The target was thioredoxin from a flowering plant (Mesangiospermae).

Target sequence: MGSSLSSSSTGDSSESSRVQAIHSSGEWRNHFNSLKNSSQLIVIDFTATWCGPCKMMAPIFADLAEKFTDVVFVKIDVDELMDVSREFGVQAMPTFVLLKQGKEVDKVVGAKKDELEKKIEMHRTPGC

Starting nanobody, numbered sequentially along the chain: QVQLQESGGGLVQPGGSLRLSCAASGFTGRIYVMSWVRQAPGEGREWVSDIYGRTGSTFYADSVKGRFTIARDNVKNTLYLLMDSLKSDDTAVYYCARMRLNPDTDRVGRPHWGQGTQVTVSS

Computed backbone of the complex, before any changes:
């Protein structure tokens, strides 16, 4: 592996991370609209700062983003973007939504790392 | 009418100890997580510790492991946080939270929050 796991700072997750944090509804809408025409898999981590399982899953999500460079990894704080979390029906944290061409193709509810990796691998291959 | 009421906060010297309490009332359902979450001035909320109501399993943020203990009194329906070896960066408002839990998926629902209790660690 050419890249190191350089997120050794406690609590800070954004440096050198391939996980894109979305902080506004306008930012999300622009991102989502541009992805309608893409065949790339998008994985959204719906998370919260108060959520213990979310905190434990965050480094795993970052590791997956380093592993699957052909997949777009996004995180959304449900308290920051409540409208977006409601749009996807997120009622429990963490929730991982898998999108292709603007449509939900799969979902993982809870901190289920092996299931998430398996579903990412499944959907990153064209062939619906 | 669900309620969470924290108490036990205060001013303490570095190295000191405090015990926080959270009295819960009006909740139904037996499958839940109770949590302590803190918020320092100008910061977002930071998860501190969980206790799973059914199993009694406990989990801690790395920043408090070995210093803090979460406990629950099943008779009084009261959650505790025993804080030892307090440091200045433990200064925060401490909130009690309760969430539904799906035990098969380790997911939590949106929390019910208490009002918070201030903990200040200063010389």
């Amino acid at each position: 592996m050419g890249s190191s796991l350089s997120s050794s700072s406690t609590g800070d997750s954004s440096e050198s991370s391939r996980v894109q944090a979305i902080h506004s509804s306008g930012e999300w809408r622009n991102h989502f609209n541009s992805l309608k025409n893409s065949s790339q898999l998008i994985v959204i981590d719906f998370t919260a700062t108060w959520c213990g399982p979310c905190k434990m899953m965050a480094p795993i999500f970052a590791d997956l983003a380093e592993k699957f460079t052909d997949v777009v990894f996004v995180k959304i704080d449900v308290d920051e973007l409540m409208d977006v979390s409601r749009e996807f029906g997120v009622q429990a944290m963490p929730t991982f939504v898998l999108l292709k061409q603007g449509k939900e193709v799969d979902k993982v509810v809870g901190a289920k790392k092996d299931e998430l990796e398996k579903k990412i691998e499944m959907h990153r291959t064209p062939g619906c | 009418q669900v309620q969470l009421q924290e108490s036990g906060g205060g001013l303490v010297q570095p190295g000191g100890s405090l015990r926080l309490s959270c009295a819960a009332s009006g909740f139904t359902g037996r499958i839940y997580v109770m949590s302590w979450v803190r918020q320092a001035p100008g910061e977002g909320r930071e998860w501190v510790s969980d206790i799973y109501g059914r199993t009694g399993s406990t989990f801690y943020a790395d920043s408090v492991k070995g210093r803090f203990t979460i406990a629950r009194d099943n008779v009084k329906n009261t959650l505790y946080l025993l804080m030892d070896s307090l440091k200045s960066d433990d200064t925060a408002v401490y909130y009690c939270a309760r969430m539904r839990l799906n035990p098969d998926t380790d997911r939590v629902g949106r929390p019910h929050w208490g009002q918070g209790t201030q903990v200040t660690v200063s010389s």

All structures and effects on binding described here came from computational predictions of the complex, not from measurement.

## Variant 1: Met99 to Arg

Met99, in the binder's CDR3 loop, rested against target Trp50. Its mutation to Arg was computed to be unfavorable. No reliable binding pose emerged, possibly because a charged group was a poor substitute for a nonpolar thioether beside the indole ring.

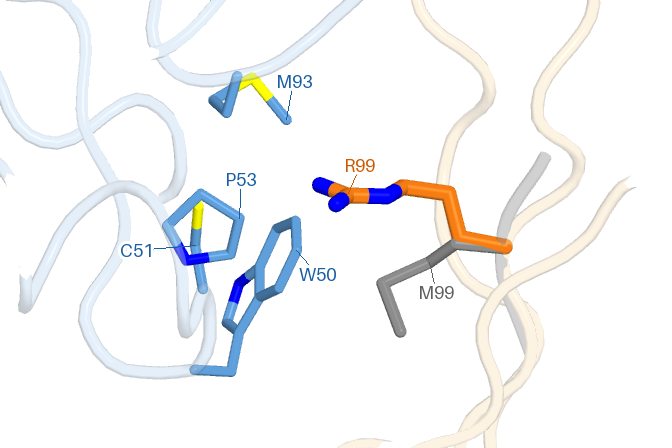
Met99 to Arg, overlaid on the parent pose near target Trp50, Cys51, Pro53 and Met93, with the old side chain gray, the new one orange and target residues blue. Dashes in these pictures mark polar contacts in a single prediction; the text counts only contacts that most of the models share.

## Variant 2: Val108 to Phe

Val108 of CDR3, which shared a backbone hydrogen bond with target Met93, was changed to Phe. Predicted affinity decreased, and the binder's placement became uncertain. Such a bond requires the main chains to approach closely, which a bulky ring may have prevented.

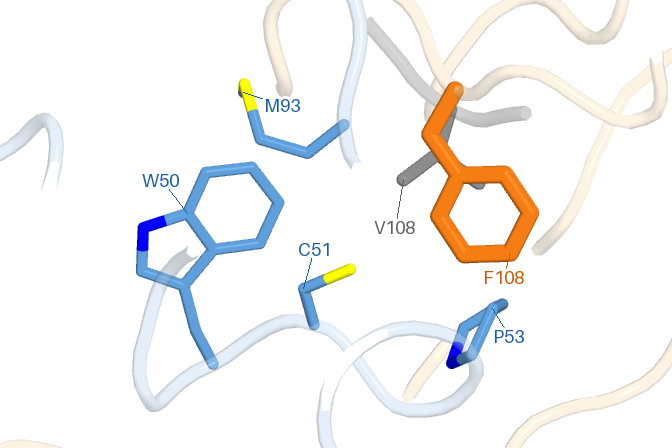
Val108 to Phe, with target Trp50, Cys51, Pro53 and Met93.

## Variant 3: Pro111 to Leu

Leu replaced Pro111, a CDR3 residue lying against target Trp50. The variant was expected to be a weaker binder and could not be positioned with confidence. Leu is also nonpolar, so the loss probably reflected proline's ring shape or its restraint of the backbone.

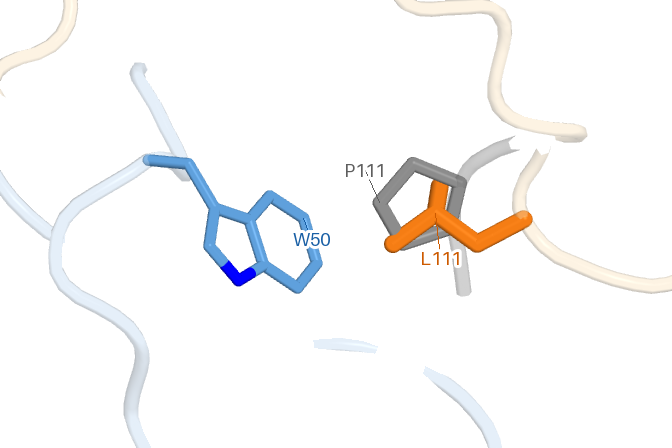
Pro111 to Leu, overlaid on the parent pose beside target Trp50.

## Variant 4: Val108 to Leu

Binder Val108, the backbone partner of target Met93, was next mutated to Leu. This lowered predicted affinity and left the pose unresolved. As with Phe, the likely difficulty was added bulk or loss of valine's β-branching, which favors an extended backbone.

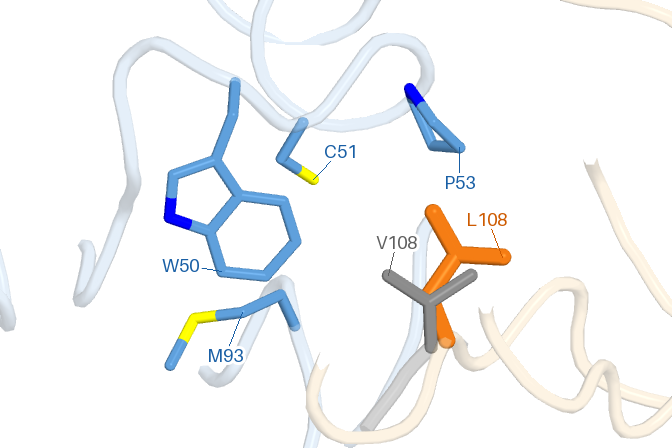
Val108 to Leu, with target Trp50, Cys51, Pro53 and Met93.

## Variant 5: Pro111 to Arg

The binder's Pro111, in contact with target Trp50, was exchanged for Arg. The mutation was computed to be unfavorable, with no dependable model of the complex. A long, charged side chain presumably could not reproduce the compact fit of one ring against another.

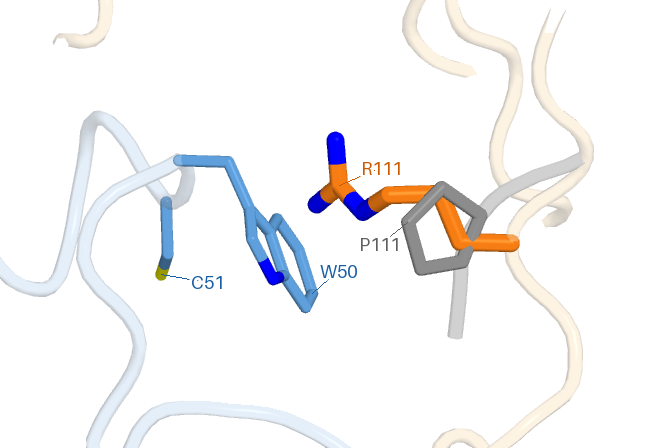
Pro111 to Arg, overlaid on the parent pose near target Trp50 and Cys51.

## Variant 6: Arg110 to Glu

Arg110 of CDR3 touched target Val78 and hydrogen-bonded to target Ser85. With Glu in its place, predicted affinity decreased. The new contacts were uncertain, but the reversed charge may have been repelled by nearby target Asp79.

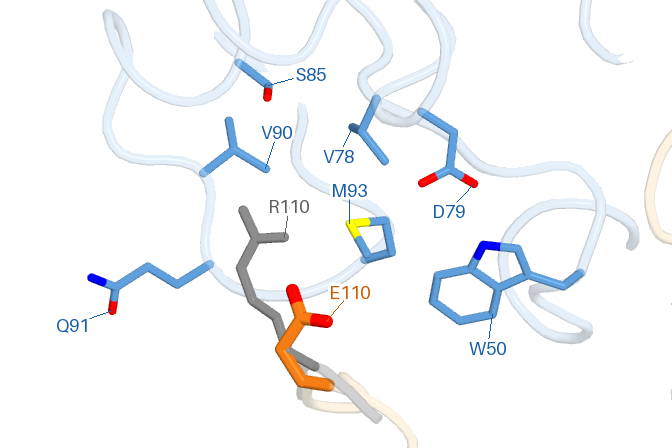
Arg110 to Glu, with target residues including Val78, Asp79 and Ser85.

## Variant 7: Asp106 to Gly

Asp106 of CDR3, which only grazed target Pro53, Gly110 and Ala111, was mutated to Gly. Predicted affinity increased, and this variant became the parent sequence. Gly106 made only faint contact with target Pro53 and Met93, so its own contacts did not explain the gain. Removing a carboxylate with no partner, or freeing the loop to turn differently, may have helped.

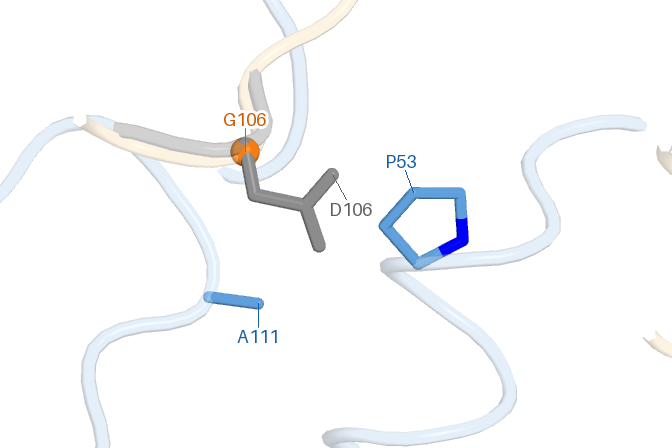
Asp106 to Gly, with target Pro53 and Ala111.

## Variant 8: Met99 to Trp

In the new parent sequence, Trp replaced Met99, which abutted target Trp50. The result was expected to be a much weaker binder, and its pose was poorly defined. Together with the Arg result, this suggested that the site needed a slim, flexible, nonpolar side chain.

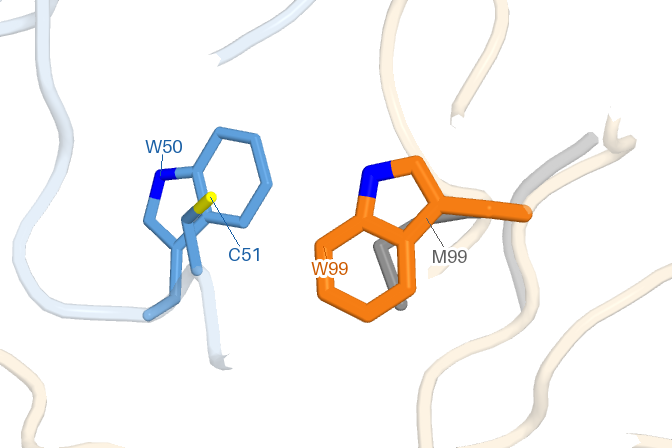
Met99 to Trp, overlaid on the parent pose near target Trp50 and Cys51.

## Variant 9: Pro111 to Leu, with Gly106

Binder Pro111, still against target Trp50, was again changed to Leu. Predicted affinity fell sharply, and no convincing pose was found. Gly106 had apparently not relieved the loop's dependence on proline.

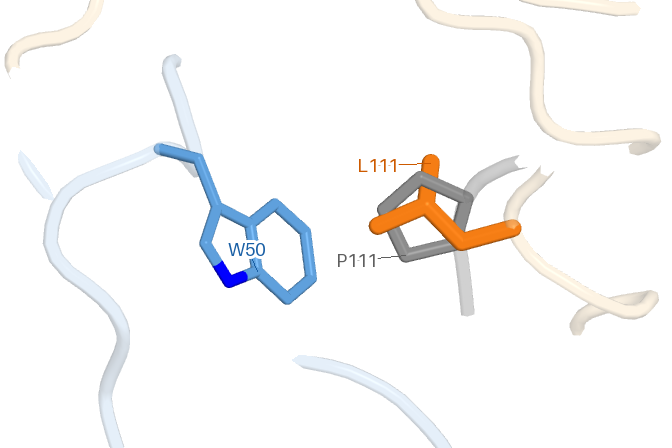
Pro111 to Leu, overlaid on the parent pose next to target Trp50.

## Variant 10: Pro111 to Trp

Trp was then substituted for binder Pro111 at the same contact with target Trp50. This was computed to be strongly unfavorable, leaving the binding geometry in doubt. Although two indoles can stack, the space that held proline was probably too small for one.

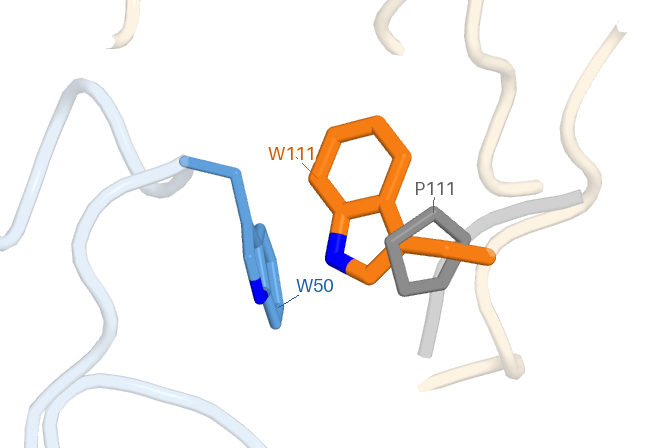
Pro111 to Trp, overlaid on the parent pose beside target Trp50.

## Variant 11: Phe59 to Trp

Phe59, in the binder's CDR2, leaned on target Met56. Enlarging it to Trp caused a large decrease in predicted affinity. The complex could not be modelled reliably, perhaps because the fused rings overfilled a site that suited a phenyl group.

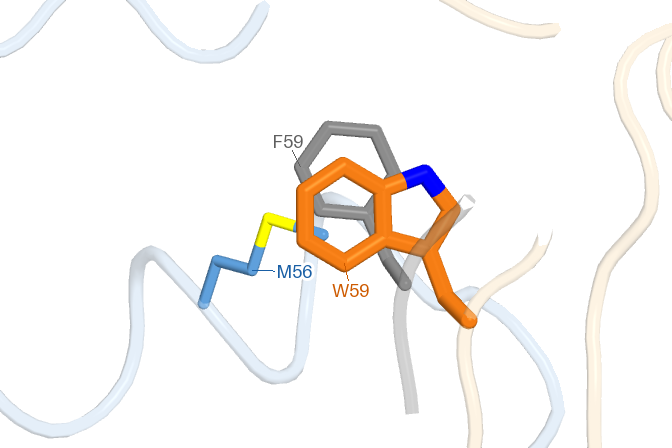
Phe59 to Trp, with target Met56.

## Variant 12: Phe59 to Asn

Binder Phe59, the neighbor of target Met56, was also mutated to Asn. A weaker binder was expected. Asn59 scarcely reached Met56, suggesting that the small polar amide had given up a useful contact between an aromatic ring and methionine.

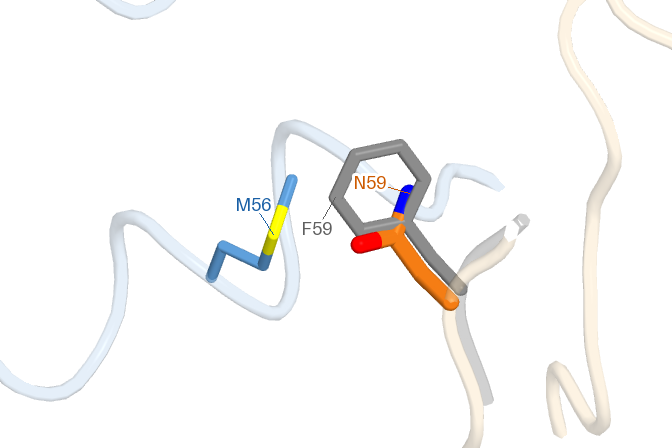
Phe59 to Asn, with target Met56.

## Variant 13: Pro111 to Asn

Asn took the place of binder Pro111 alongside target Trp50. Predicted affinity decreased greatly, and there was no trustworthy pose. Because Asn is fairly small, bulk alone seemed unlikely to explain the results at this position. Every replacement had removed the rigid ring.

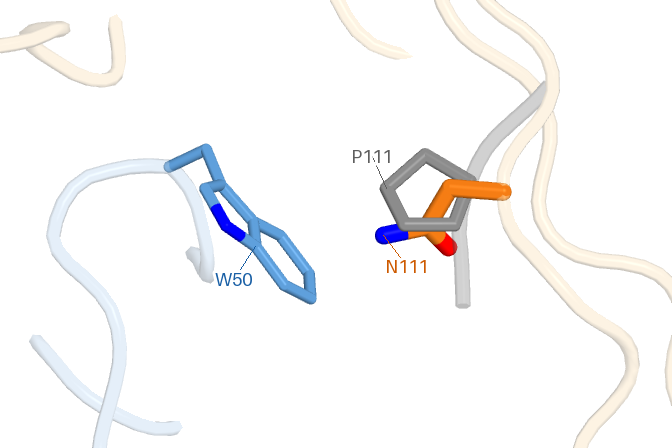
Pro111 to Asn, overlaid on the parent pose near target Trp50.

## Variant 14: Thr105 to Ile

Thr105 of CDR3 contacted target Lys112 and, in this parent sequence, formed a backbone hydrogen bond with target Ala111. Its mutation to Ile was computed to be highly favorable and was carried forward with Gly106. Ile105 only brushed target Ala92, Val109 and Gly110, too lightly to account for so large a gain. Ile retains threonine's β-branching without the hydroxyl, which may have suited this largely nonpolar patch.

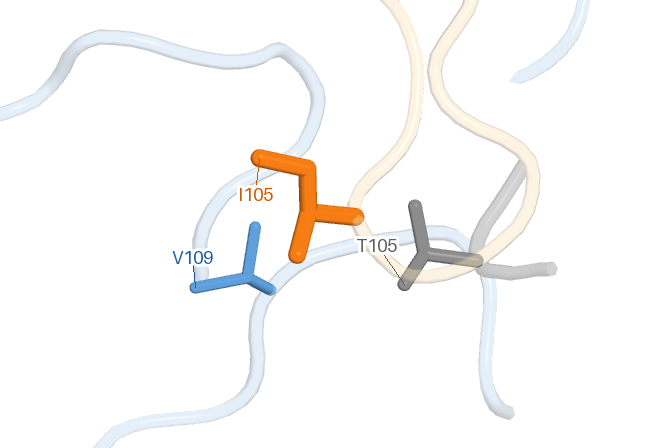
Thr105 to Ile near target Val109, with the previous binder overlaid on the new pose.

## Variant 15: Arg107 to Ser

Arg107 of CDR3 now lay against target Pro53, with a main-chain hydrogen bond to target Met93. Shortening it to Ser increased predicted affinity, and Ser107 joined the parent sequence. It made only glancing contacts with target Ala92, Met93, Val109 and Gly110. The benefit was therefore probably indirect, with a smaller residue letting the surrounding loop settle against the target.

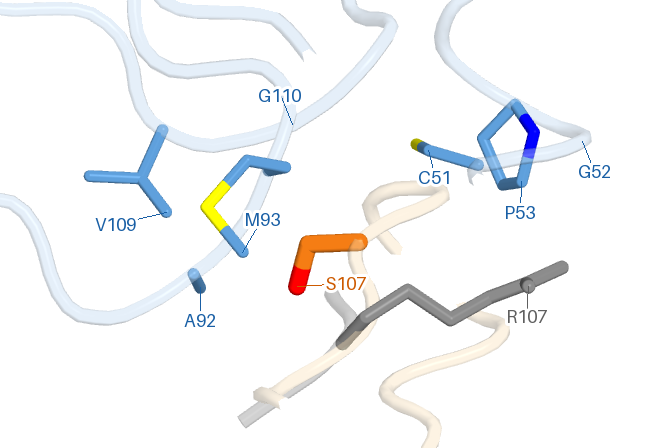
Arg107 to Ser, with target residues including Pro53, Ala92, Met93 and Val109.

## Variant 16: Ser107 to Asn

Binder Ser107, in loose contact with target Ala92, Met93, Val109 and Gly110, was changed to Asn. The variant was expected to bind more weakly and was set aside. Asn107 sat more firmly against Ala92, but like Arg it may have taken up room that the rest of the loop needed.

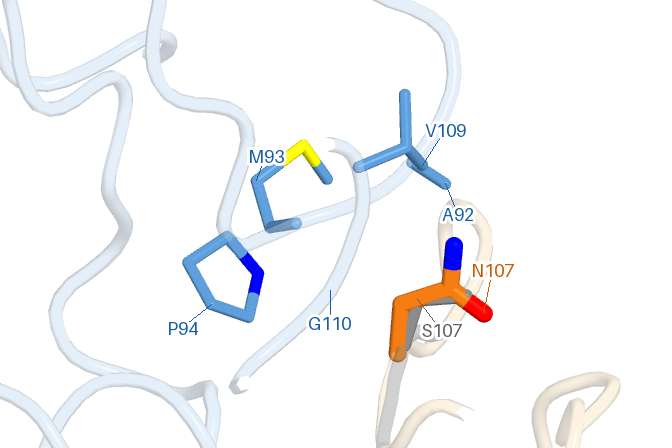
Ser107 to Asn, with target Ala92, Met93, Pro94, Val109 and Gly110.

## Variant 17: Leu101 to Tyr

Leu101 of CDR3, which had no consistent contact with the target, was mutated to Tyr. Predicted affinity was essentially unchanged, and the parent sequence was retained. Tyr101 also found no lasting partner, the likely reason that the mutation mattered so little.

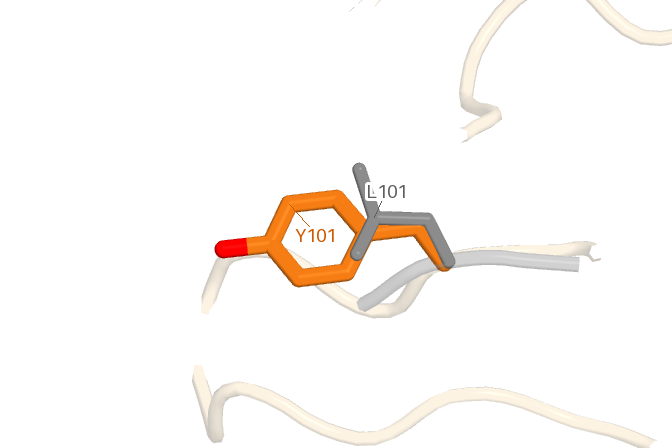
Leu101 to Tyr, with no target residue near enough to be shown.

## The resulting design and the target's preferences

The best design combined Thr105 to Ile, Asp106 to Gly and Arg107 to Ser. It was expected to be a much stronger binder than the starting nanobody, and its interface was predicted with confidence.

Final sequence: QVQLQESGGGLVQPGGSLRLSCAASGFTGRIYVMSWVRQAPGEGREWVSDIYGRTGSTFYADSVKGRFTIARDNVKNTLYLLMDSLKSDDTAVYYCARMRLNPDIGSVGRPHWGQGTQVTVSS

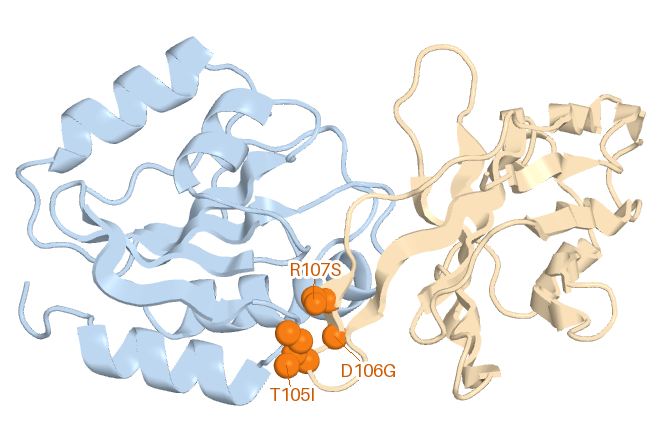
The final complex, with the target pale blue, the binder pale orange and the side chains that differ from the start as orange spheres.

In the final model, target Trp50 was surrounded by binder Met99 and Pro111 and by framework residues Val37, Trp47 and Trp113. Binder Arg45 and Trp47 also made backbone hydrogen bonds to target Thr49, although no framework position was varied. The predictions favored flexible, nonpolar Met at 99 and rigid Pro at 111 against Trp50, with a medium-sized aromatic ring, Phe59, against target Met56.

Along CDR3, they favored compact residues that allowed the main chains to meet. Binder Ile105 and Gly106 both formed backbone hydrogen bonds with target Ala111, and Ile105 now rested on target Val109 and Lys112. Next to the small Ser107, binder Val108 bonded to the backbone of target Met93 and fitted against target Cys51 and Pro53. The positive charge of binder Arg110 supplied a salt bridge to target Asp79.

The predictions argued against replacing binder Pro111, enlarging positions 59, 99, 107 or 108, putting a small polar residue at 59, or placing an acidic side chain at 106 or 110.